Interviewer: What is the target, and where does the binder sit?

Designer: It is a DUF4253 domain-containing protein. The site is an exposed strand edge and the helix beside it, where a 76-residue minibinder adds a strand to the sheet. All structures and outcomes here come from computed models of the interface, not from measurement.

Interviewer: The target sequence is: MEWTAAIADLDAAGFPMLCALTPYGDAVFNQRQMPLLLAELDRLPAACGGEWVAQARELCQVVERGSHLYLWFLGD

The starting binder is: LAWMLVIREDGDEISIYEIAMAFDGAPPDTPPNTPAEKRRALRRLARKIRRIFRRARRRRGALRTIEEAARAAFLA

Computed backbone of the complex, before any changes:
Amino acid sequence: MEWTAAIADLDAAGFPMLCALTPYGDAVFNQRQMPLLLAELDRLPAACGGEWVAQARELCQVVERGSHLYLWFLGD
Amino acid sequence: LAWMLVIREDGDEISIYEIAMAFDGAPPDTPPNTPAEKRRALRRLARKIRRIFRRARRRRGALRTIEEAARAAFLA
Repeated sequence: MEWTAAIADLDAAGFPMLCALTPYGDAVFNQRQMPLLLAELDRLPAACGGEWVAQARELCQVVERGSHLYLWFLGD
Repeated sequence: LAWMLVIREDGDEISIYEIAMAFDGAPPDTPPNTPAEKRRALRRLARKIRRIFRRARRRRGALRTIEEAARAAFLA
């Protein structure tokens, strides 16, 4: 399940960062946002998950551990 | 196809640190992307990265990173 379709029906109050993602645009998150984004990823229903969630978590950890790193989501 | 990237931005220097490809959200029984479809997606990504990097002095390095990631994704 793609992240764009998986998050389309999510409640923005519970998932403010993931609901900002779009399939046609780009989103950028900084290091301070990584704990919050990881928490949102952890709250995703299993039906919304998939390999993209595991990859996203891994990249969040890379950004959190590094310096001057940003996580970008690029749509098609 | 959608993409997740970790980009390092240090002053005027911008480089790609990590690239991951997210699923495009096809239904579960949909055939996987063909090599031609993957190449088209990577060309679109390269165009987006050129736009992101157009003011950065390290644009050549960023393009090389995209080409290396494409080779790894399609040949591995």

The first round changes binder Trp3 to Ile, Leu5 to Tyr and Asp10 to Asn. What happens?

Designer: Binder Trp3 and Leu5 form backbone hydrogen bonds with target Leu74 and Trp72 respectively, while Asp10 touches target His68. The result is a large predicted loss, with no reliable placement of the binder. Tyrosine may be too bulky beside target Leu74, though the substitutions cannot be judged separately.

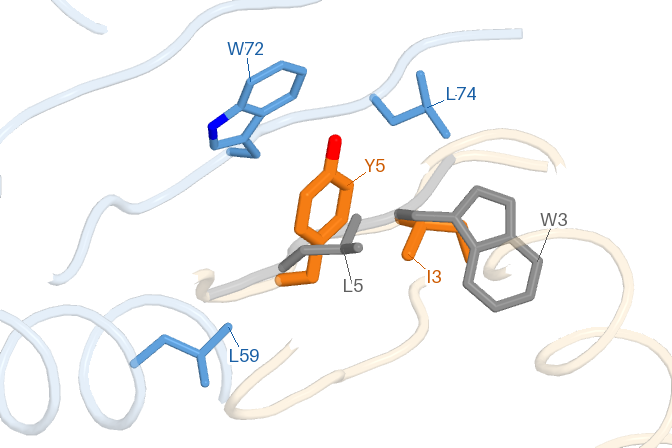
Binder Leu5 to Tyr and Trp3 to Ile, with old side chains gray, new ones orange, and target Leu59, Trp72 and Leu74 blue. In every panel, a dashed line is a polar contact in that particular model; only those that persist from model to model count as bonds in the text.

Interviewer: What about binder Trp3 to Gln, Arg8 to Gln and Glu9 to Gln?

Designer: Trp3 pairs with target Leu74, Arg8 lies against target His68 and Leu69, and Glu9 meets target His68 and Tyr70. By the model, binding is less likely. The pose is uncertain, so contacts cannot explain why.

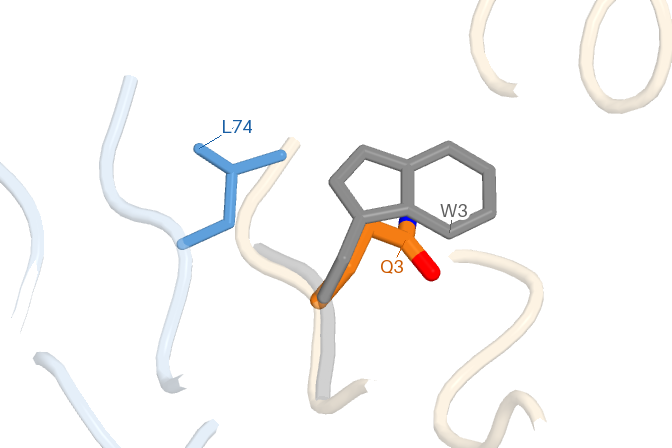
Binder Trp3 to Gln beside target Leu74.

Interviewer: And binder Met4 to Glu, Ala20 to Ser and Ile52 to Val?

Designer: Met4 rests against target Gln55, Ala56 and Phe73, Ala20 against target Leu59, and Ile52 against target Trp72 and Leu74. This is predicted to be very damaging. No dependable complex emerges, perhaps because glutamate brings charge into a largely nonpolar patch.

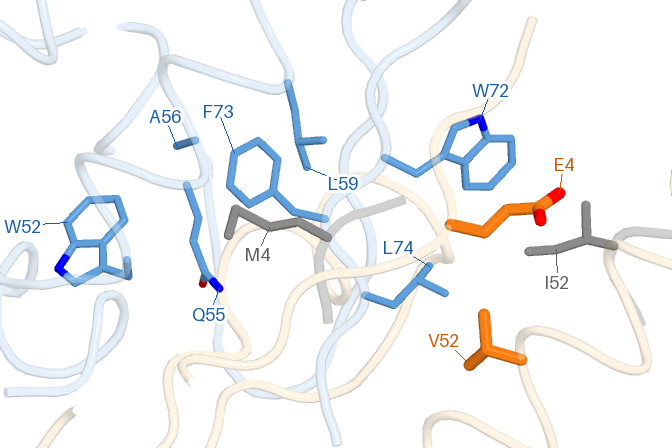
Binder Met4 to Glu and Ile52 to Val, overlaid on the earlier pose, with target Ala56, Trp72, Phe73 and Leu74.

Interviewer: Next come binder Leu5 to Lys, Asp24 to Ser and Leu45 to Asp.

Designer: Leu5 covers target Leu74, which Leu45 only grazes, and Asp24 brushes target Glu2. The predicted loss is large, and the docking unresolved. Replacing leucines with charged residues could disrupt both the interface and the binder's own packing.

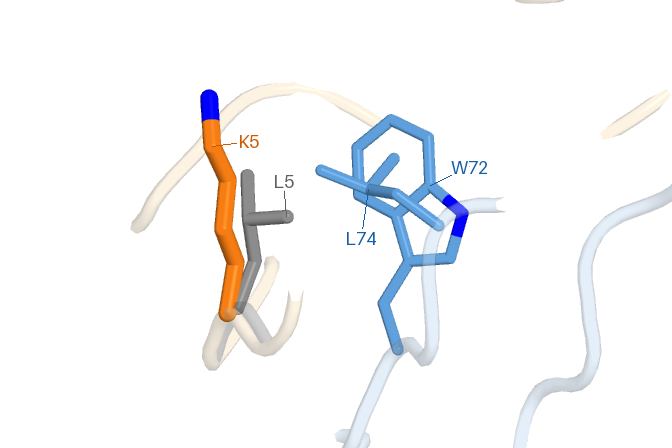
Binder Leu5 to Lys near target Trp72 and Leu74.

Interviewer: How do binder Leu5 to Phe, Ile7 to Met and Asp10 to Leu fare?

Designer: The originals line the target strand, their side chains meeting its Leu74, Trp72 and His68 respectively. The model makes binding much less likely and settles on no arrangement. Hydrophobicity alone seems insufficient, so shape probably matters too.

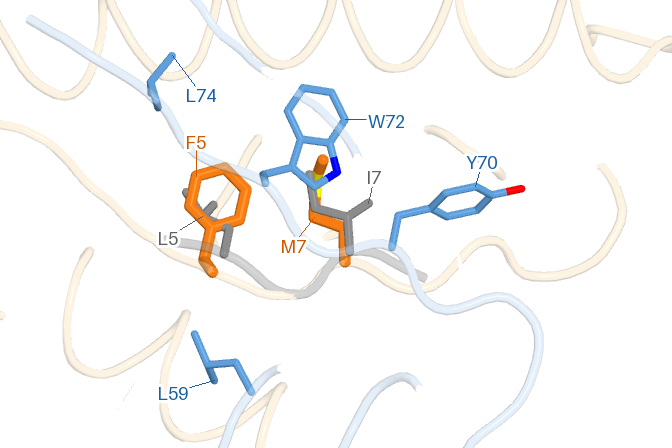
Binder Leu5 to Phe and Ile7 to Met near target Tyr70, Trp72 and Leu74.

Interviewer: What of binder Ile7 to Phe, Ala20 to Asp and Met21 to Leu?

Designer: Ile7 pairs with target Tyr70 and leans on target Trp72, Ala20 touches target Leu59, and Met21 skims target Gln55. It is a predicted loss, without a trustworthy pose. A crowded ring or a charge beside target Leu59 might be responsible.

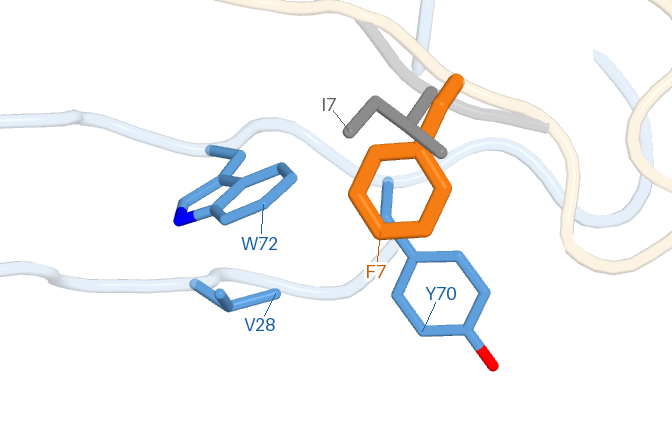
Binder Ile7 to Phe among target Val28, Tyr70 and Trp72.

Interviewer: And binder Ile7 to Val, Phe23 to Asp and Asp24 to Gly?

Designer: Ile7 sits against target Tyr70 and Trp72, while both loop residues hardly reach target Glu2. The set is predicted to be tolerated, with essentially no change, so the starting design remains the baseline. Valine keeps isoleucine's contacts, Asp23 has no lasting partner, and Gly24 grazes target Trp52. Valine's similar branched shape probably suits the strand.

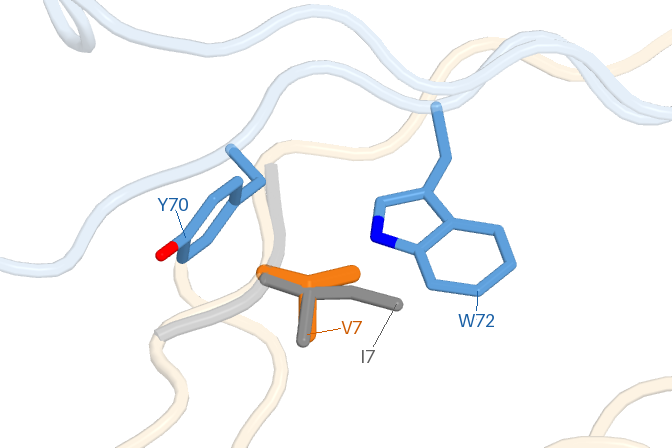
Binder Ile7 to Val beside target Tyr70 and Trp72.

Interviewer: This round combines binder Ile7 to Val, Ala22 to Phe and Ile52 to Val.

Designer: Both isoleucines touch target Trp72, and little Ala22 scarcely reaches target Trp3, Trp52 and Gln55. The combination is a predicted gain and becomes the baseline. The valines preserve the old contacts, while Phe22 nestles against target Trp3, Trp52, Ala56 and Phe73. Binder Met4 trades target Gln55 and Phe73 for Leu59 and Leu71. Filling an aromatic hollow is a plausible explanation, although Phe22 is not tested alone.

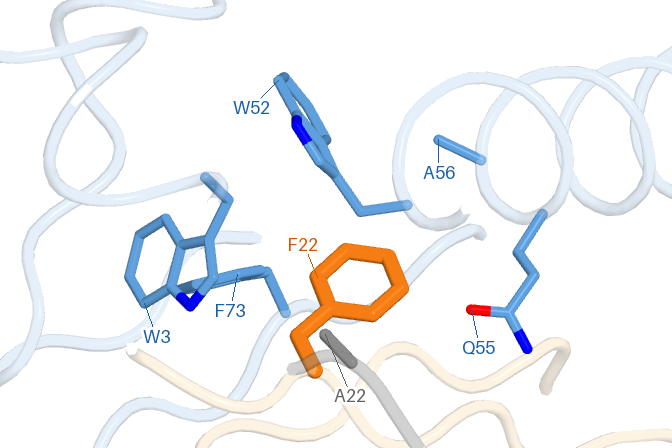
Binder Ala22 to Phe with target Trp3, Trp52, Gln55, Ala56 and Phe73.

Interviewer: From there, what about binder Leu5 to Phe, Arg8 to Phe and Phe53 to Ile?

Designer: Leu5 and Phe53 both contact target Trp72, and Arg8 lies along target His68 and Leu69. This is predicted to be damaging, leaving the binder's position unclear. It again suggests that a ring fits poorly at binder position 5.

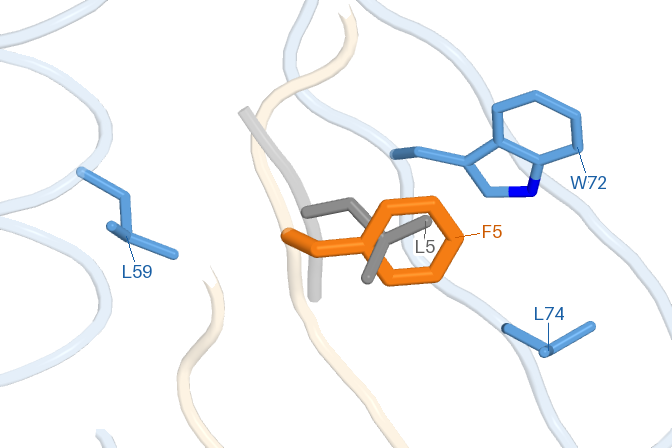
Binder Leu5 to Phe near target Leu59, Trp72 and Leu74.

Interviewer: Then binder Trp3 to Phe, Glu9 to Met and Ala20 to Glu?

Designer: Trp3 and Glu9 pair with target Leu74 and His68 at opposite ends of the strand, and Ala20 now touches target Gln55. A large predicted loss follows, with no convincing pose. Glutamate may fit badly against the target helix, but the cause is unresolved.

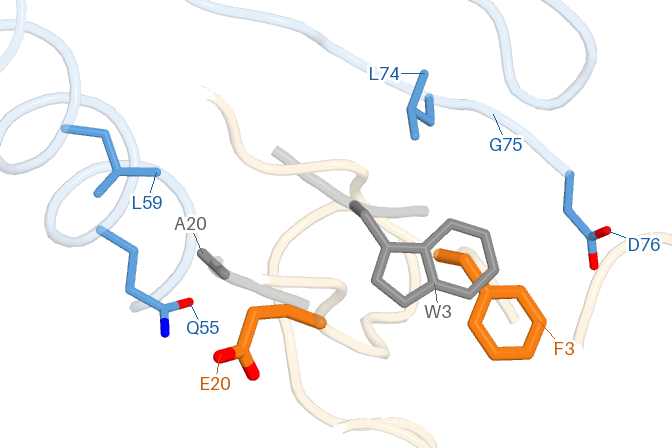
Binder Trp3 to Phe and Ala20 to Glu, overlaid on the earlier pose, with target Gln55, Leu59 and Leu74.

Interviewer: What follows from binder Arg8 to Glu, Phe22 to Asn and Asp24 to Gly?

Designer: Arg8 meets target His68 and Leu69, Phe22 occupies the aromatic hollow, and Asp24 touches target Thr4. The variant is less likely to bind, by the model. Its placement is doubtful, but small, polar asparagine presumably cannot replace the ring's packing.

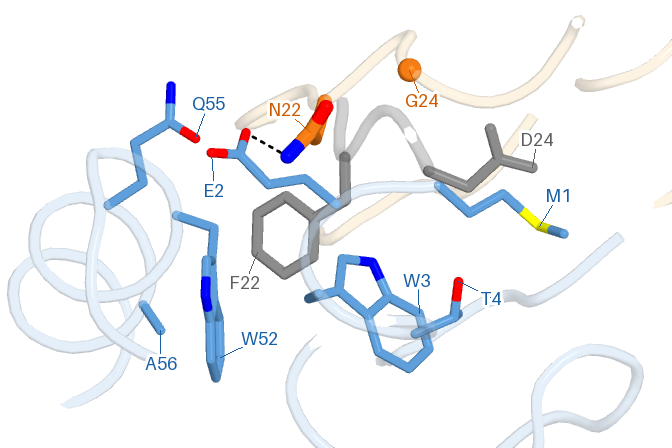
Binder Phe22 to Asn and Asp24 to Gly near target Trp3, Thr4, Trp52 and Ala56.

Interviewer: And binder Val6 to Phe, Lys48 to Ile and Val52 to Met?

Designer: Val6 sits among target Leu59, Val62, Val63 and Leu69. Lys48 forms a salt bridge with target Asp26, and Val52 touches target Trp72 and Leu74. The predicted loss is severe, and no clear complex results. Overfilling the space around Val6 and removing the lysine's charge are both plausible causes.

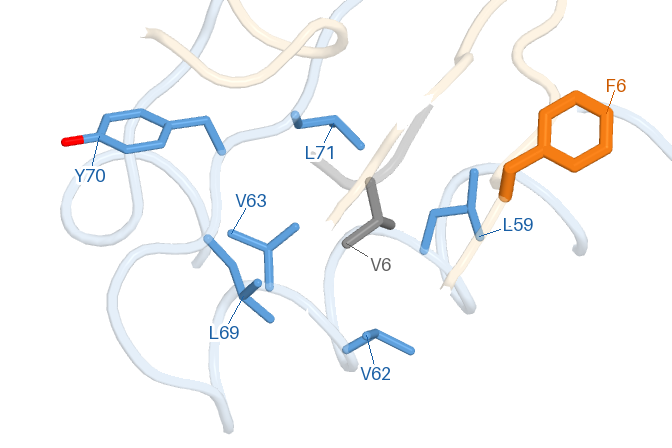
Binder Val6 to Phe, overlaid on the earlier pose, among target Leu59, Val62, Val63 and Leu69.

Interviewer: Next are binder Glu9 to Gln, Phe53 to Leu and Ala56 to Gln.

Designer: Glu9 meets target His68 and Tyr70, Phe53 touches target Trp72, and binder Ala56 has no consistent partner. This is predicted to be strongly advantageous, and all three enter the baseline. Gln9 keeps the old contacts and adds packing and a hydrogen bond to target Trp72. Leu53 still touches that ring, Gln56 brushes it and target Val28, and binder Lys48 switches its salt bridge to target Asp76. A better fit around the tryptophan may explain the gain, but Gln9 also appears in the second round's loss and cannot take sole credit.

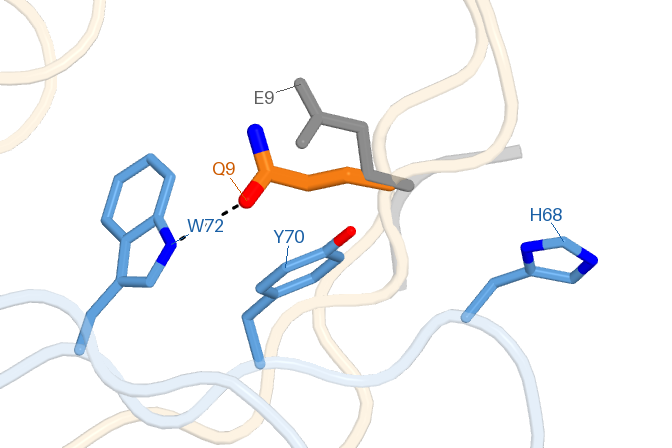
Binder Glu9 to Gln with target His68, Tyr70 and Trp72.

Interviewer: How about binder Val7 to Tyr, Tyr17 to Lys and Ile66 to Tyr?

Designer: Val7 and Ile66 rest on target Trp72, and Tyr17 on target Leu69. Binding becomes far less likely in the model. Tyr7 keeps the backbone pairing and reaches target Val28, but Lys17 only skims target Leu69, and Tyr66 loses steady contact. Binder Met4 also leaves target Leu59 and Leu71. The lost packing apparently outweighs the added reach.

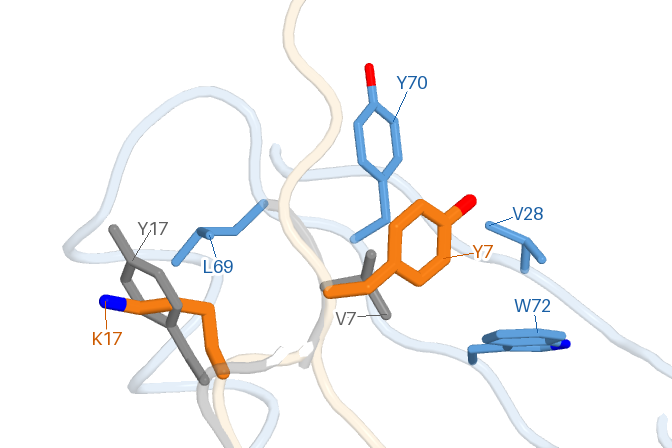
Binder Val7 to Tyr and Tyr17 to Lys with target Val28, Leu69, Tyr70 and Trp72.

Interviewer: And binder Val7 to Thr, Asp10 to Glu and Val52 to Ser?

Designer: Both valines touch target Trp72, and Asp10 touches target His68. The round brings a large predicted loss. Thr7 adds a hydrogen bond to target Trp72 and Glu10 keeps its partner, but Ser52 loses the ring, and binder Met4 again leaves target Leu59 and Leu71. An extra hydrogen bond seems unable to repay the missing nonpolar contact.

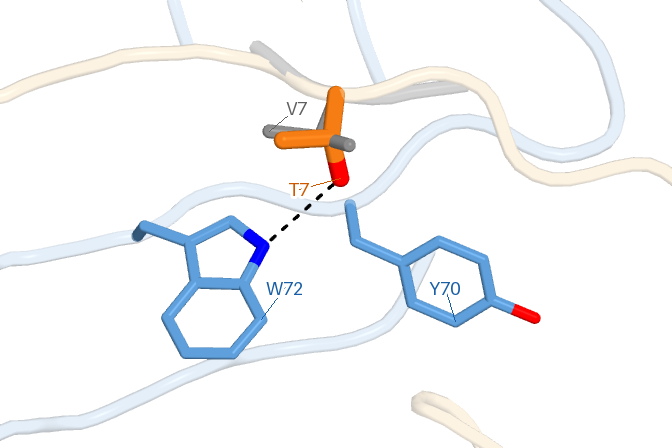
Binder Val7 to Thr beside target Tyr70 and Trp72.

Interviewer: What about binder Ala2 to Tyr, Tyr17 to Ile and Asp24 to His?

Designer: Ala2 contacts target Trp3 and Phe73, Tyr17 target Leu69, and Asp24 target Thr4. These are predicted to be highly damaging together. Tyr2 spreads onto target Pro23, Leu74 and Gly75, while Ile17 and His24 make only glancing contacts. Binder Met4 loses target Leu71, and Phe22 loses target Ala56, so the added bulk may displace neighbouring side chains.

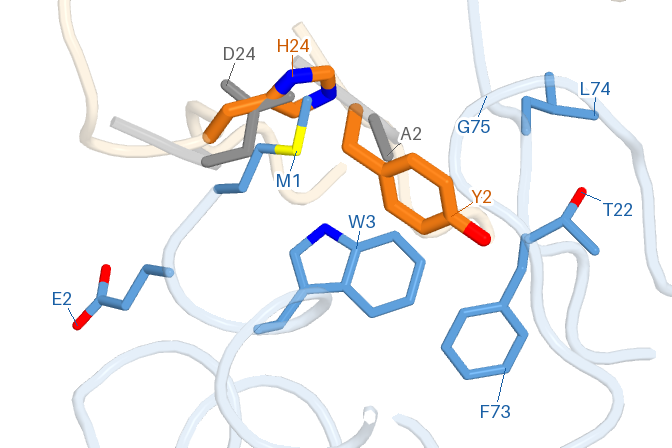
Binder Ala2 to Tyr and Asp24 to His near target Glu2, Trp3, Phe73 and Leu74.

Interviewer: And binder Met4 to Ile, Leu5 to Phe and Gln56 to Pro?

Designer: Met4 lies among target Ala56, Leu59, Leu71 and Phe73, Leu5 covers target Trp72 and Leu74, and Gln56 grazes target Val28 and Trp72. The predicted loss is large, with no credible pose. The reshaped strand residues may fit poorly, and proline could disturb the binder's helix.

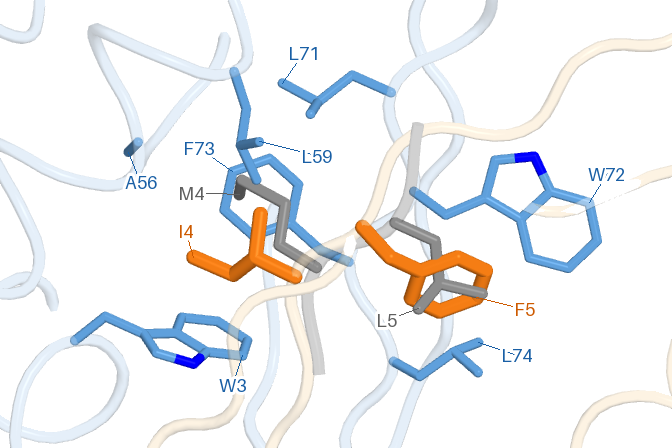
Binder Met4 to Ile and Leu5 to Phe with target Leu59, Leu71, Trp72, Phe73 and Leu74.

Interviewer: Which design comes out best overall?

Designer: The baseline from round thirteen, a large predicted gain over the start, with a confidently modelled interface. It carries Ile7 to Val, Glu9 to Gln, Ala22 to Phe, Ile52 to Val, Phe53 to Leu and Ala56 to Gln.

Its sequence is: LAWMLVVRQDGDEISIYEIAMFFDGAPPDTPPNTPAEKRRALRRLARKIRRVLRRQRRRRGALRTIEEAARAAFLA

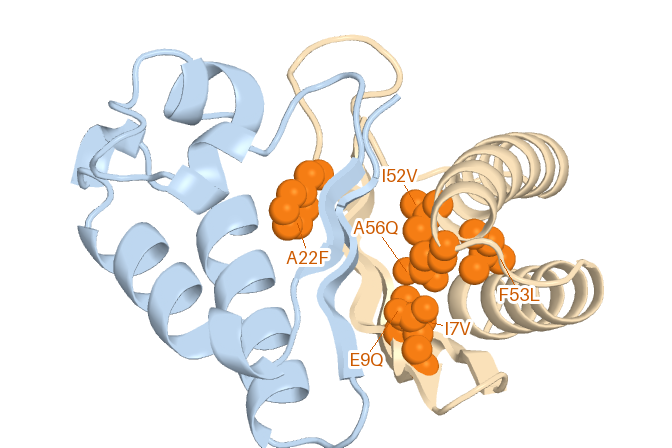
The whole final complex, with the target pale blue, the binder pale orange, and side chains that differ from the start as orange spheres.

Interviewer: So what does this target want from a binder?

Designer: The predictions favor a strand whose positions 3, 5, 7 and 9 pair through the backbone with target Leu74, Trp72, Tyr70 and His68. On the face toward the target's helices, they favor small Ala2, flexible Met4, compact Val6 and aromatic Phe22, with Tyr17 against target Leu69.

On the other face, they favor surrounding target Trp72 with aliphatic side chains at binder positions 5, 7, 49, 52, 53 and 66, plus a hydrogen bond from Gln9. Positive binder residues complete the rim, with Arg44 and Lys48 meeting target Asp76, and Arg51 and Arg55 meeting target Asp26.

Because the substitutions come in groups, each preference is an inference. Still, the predictions argue against rings at binder positions 2, 5, 6 and 7, against charges in nonpolar patches, and against giving up hydrophobic packing for a new hydrogen bond.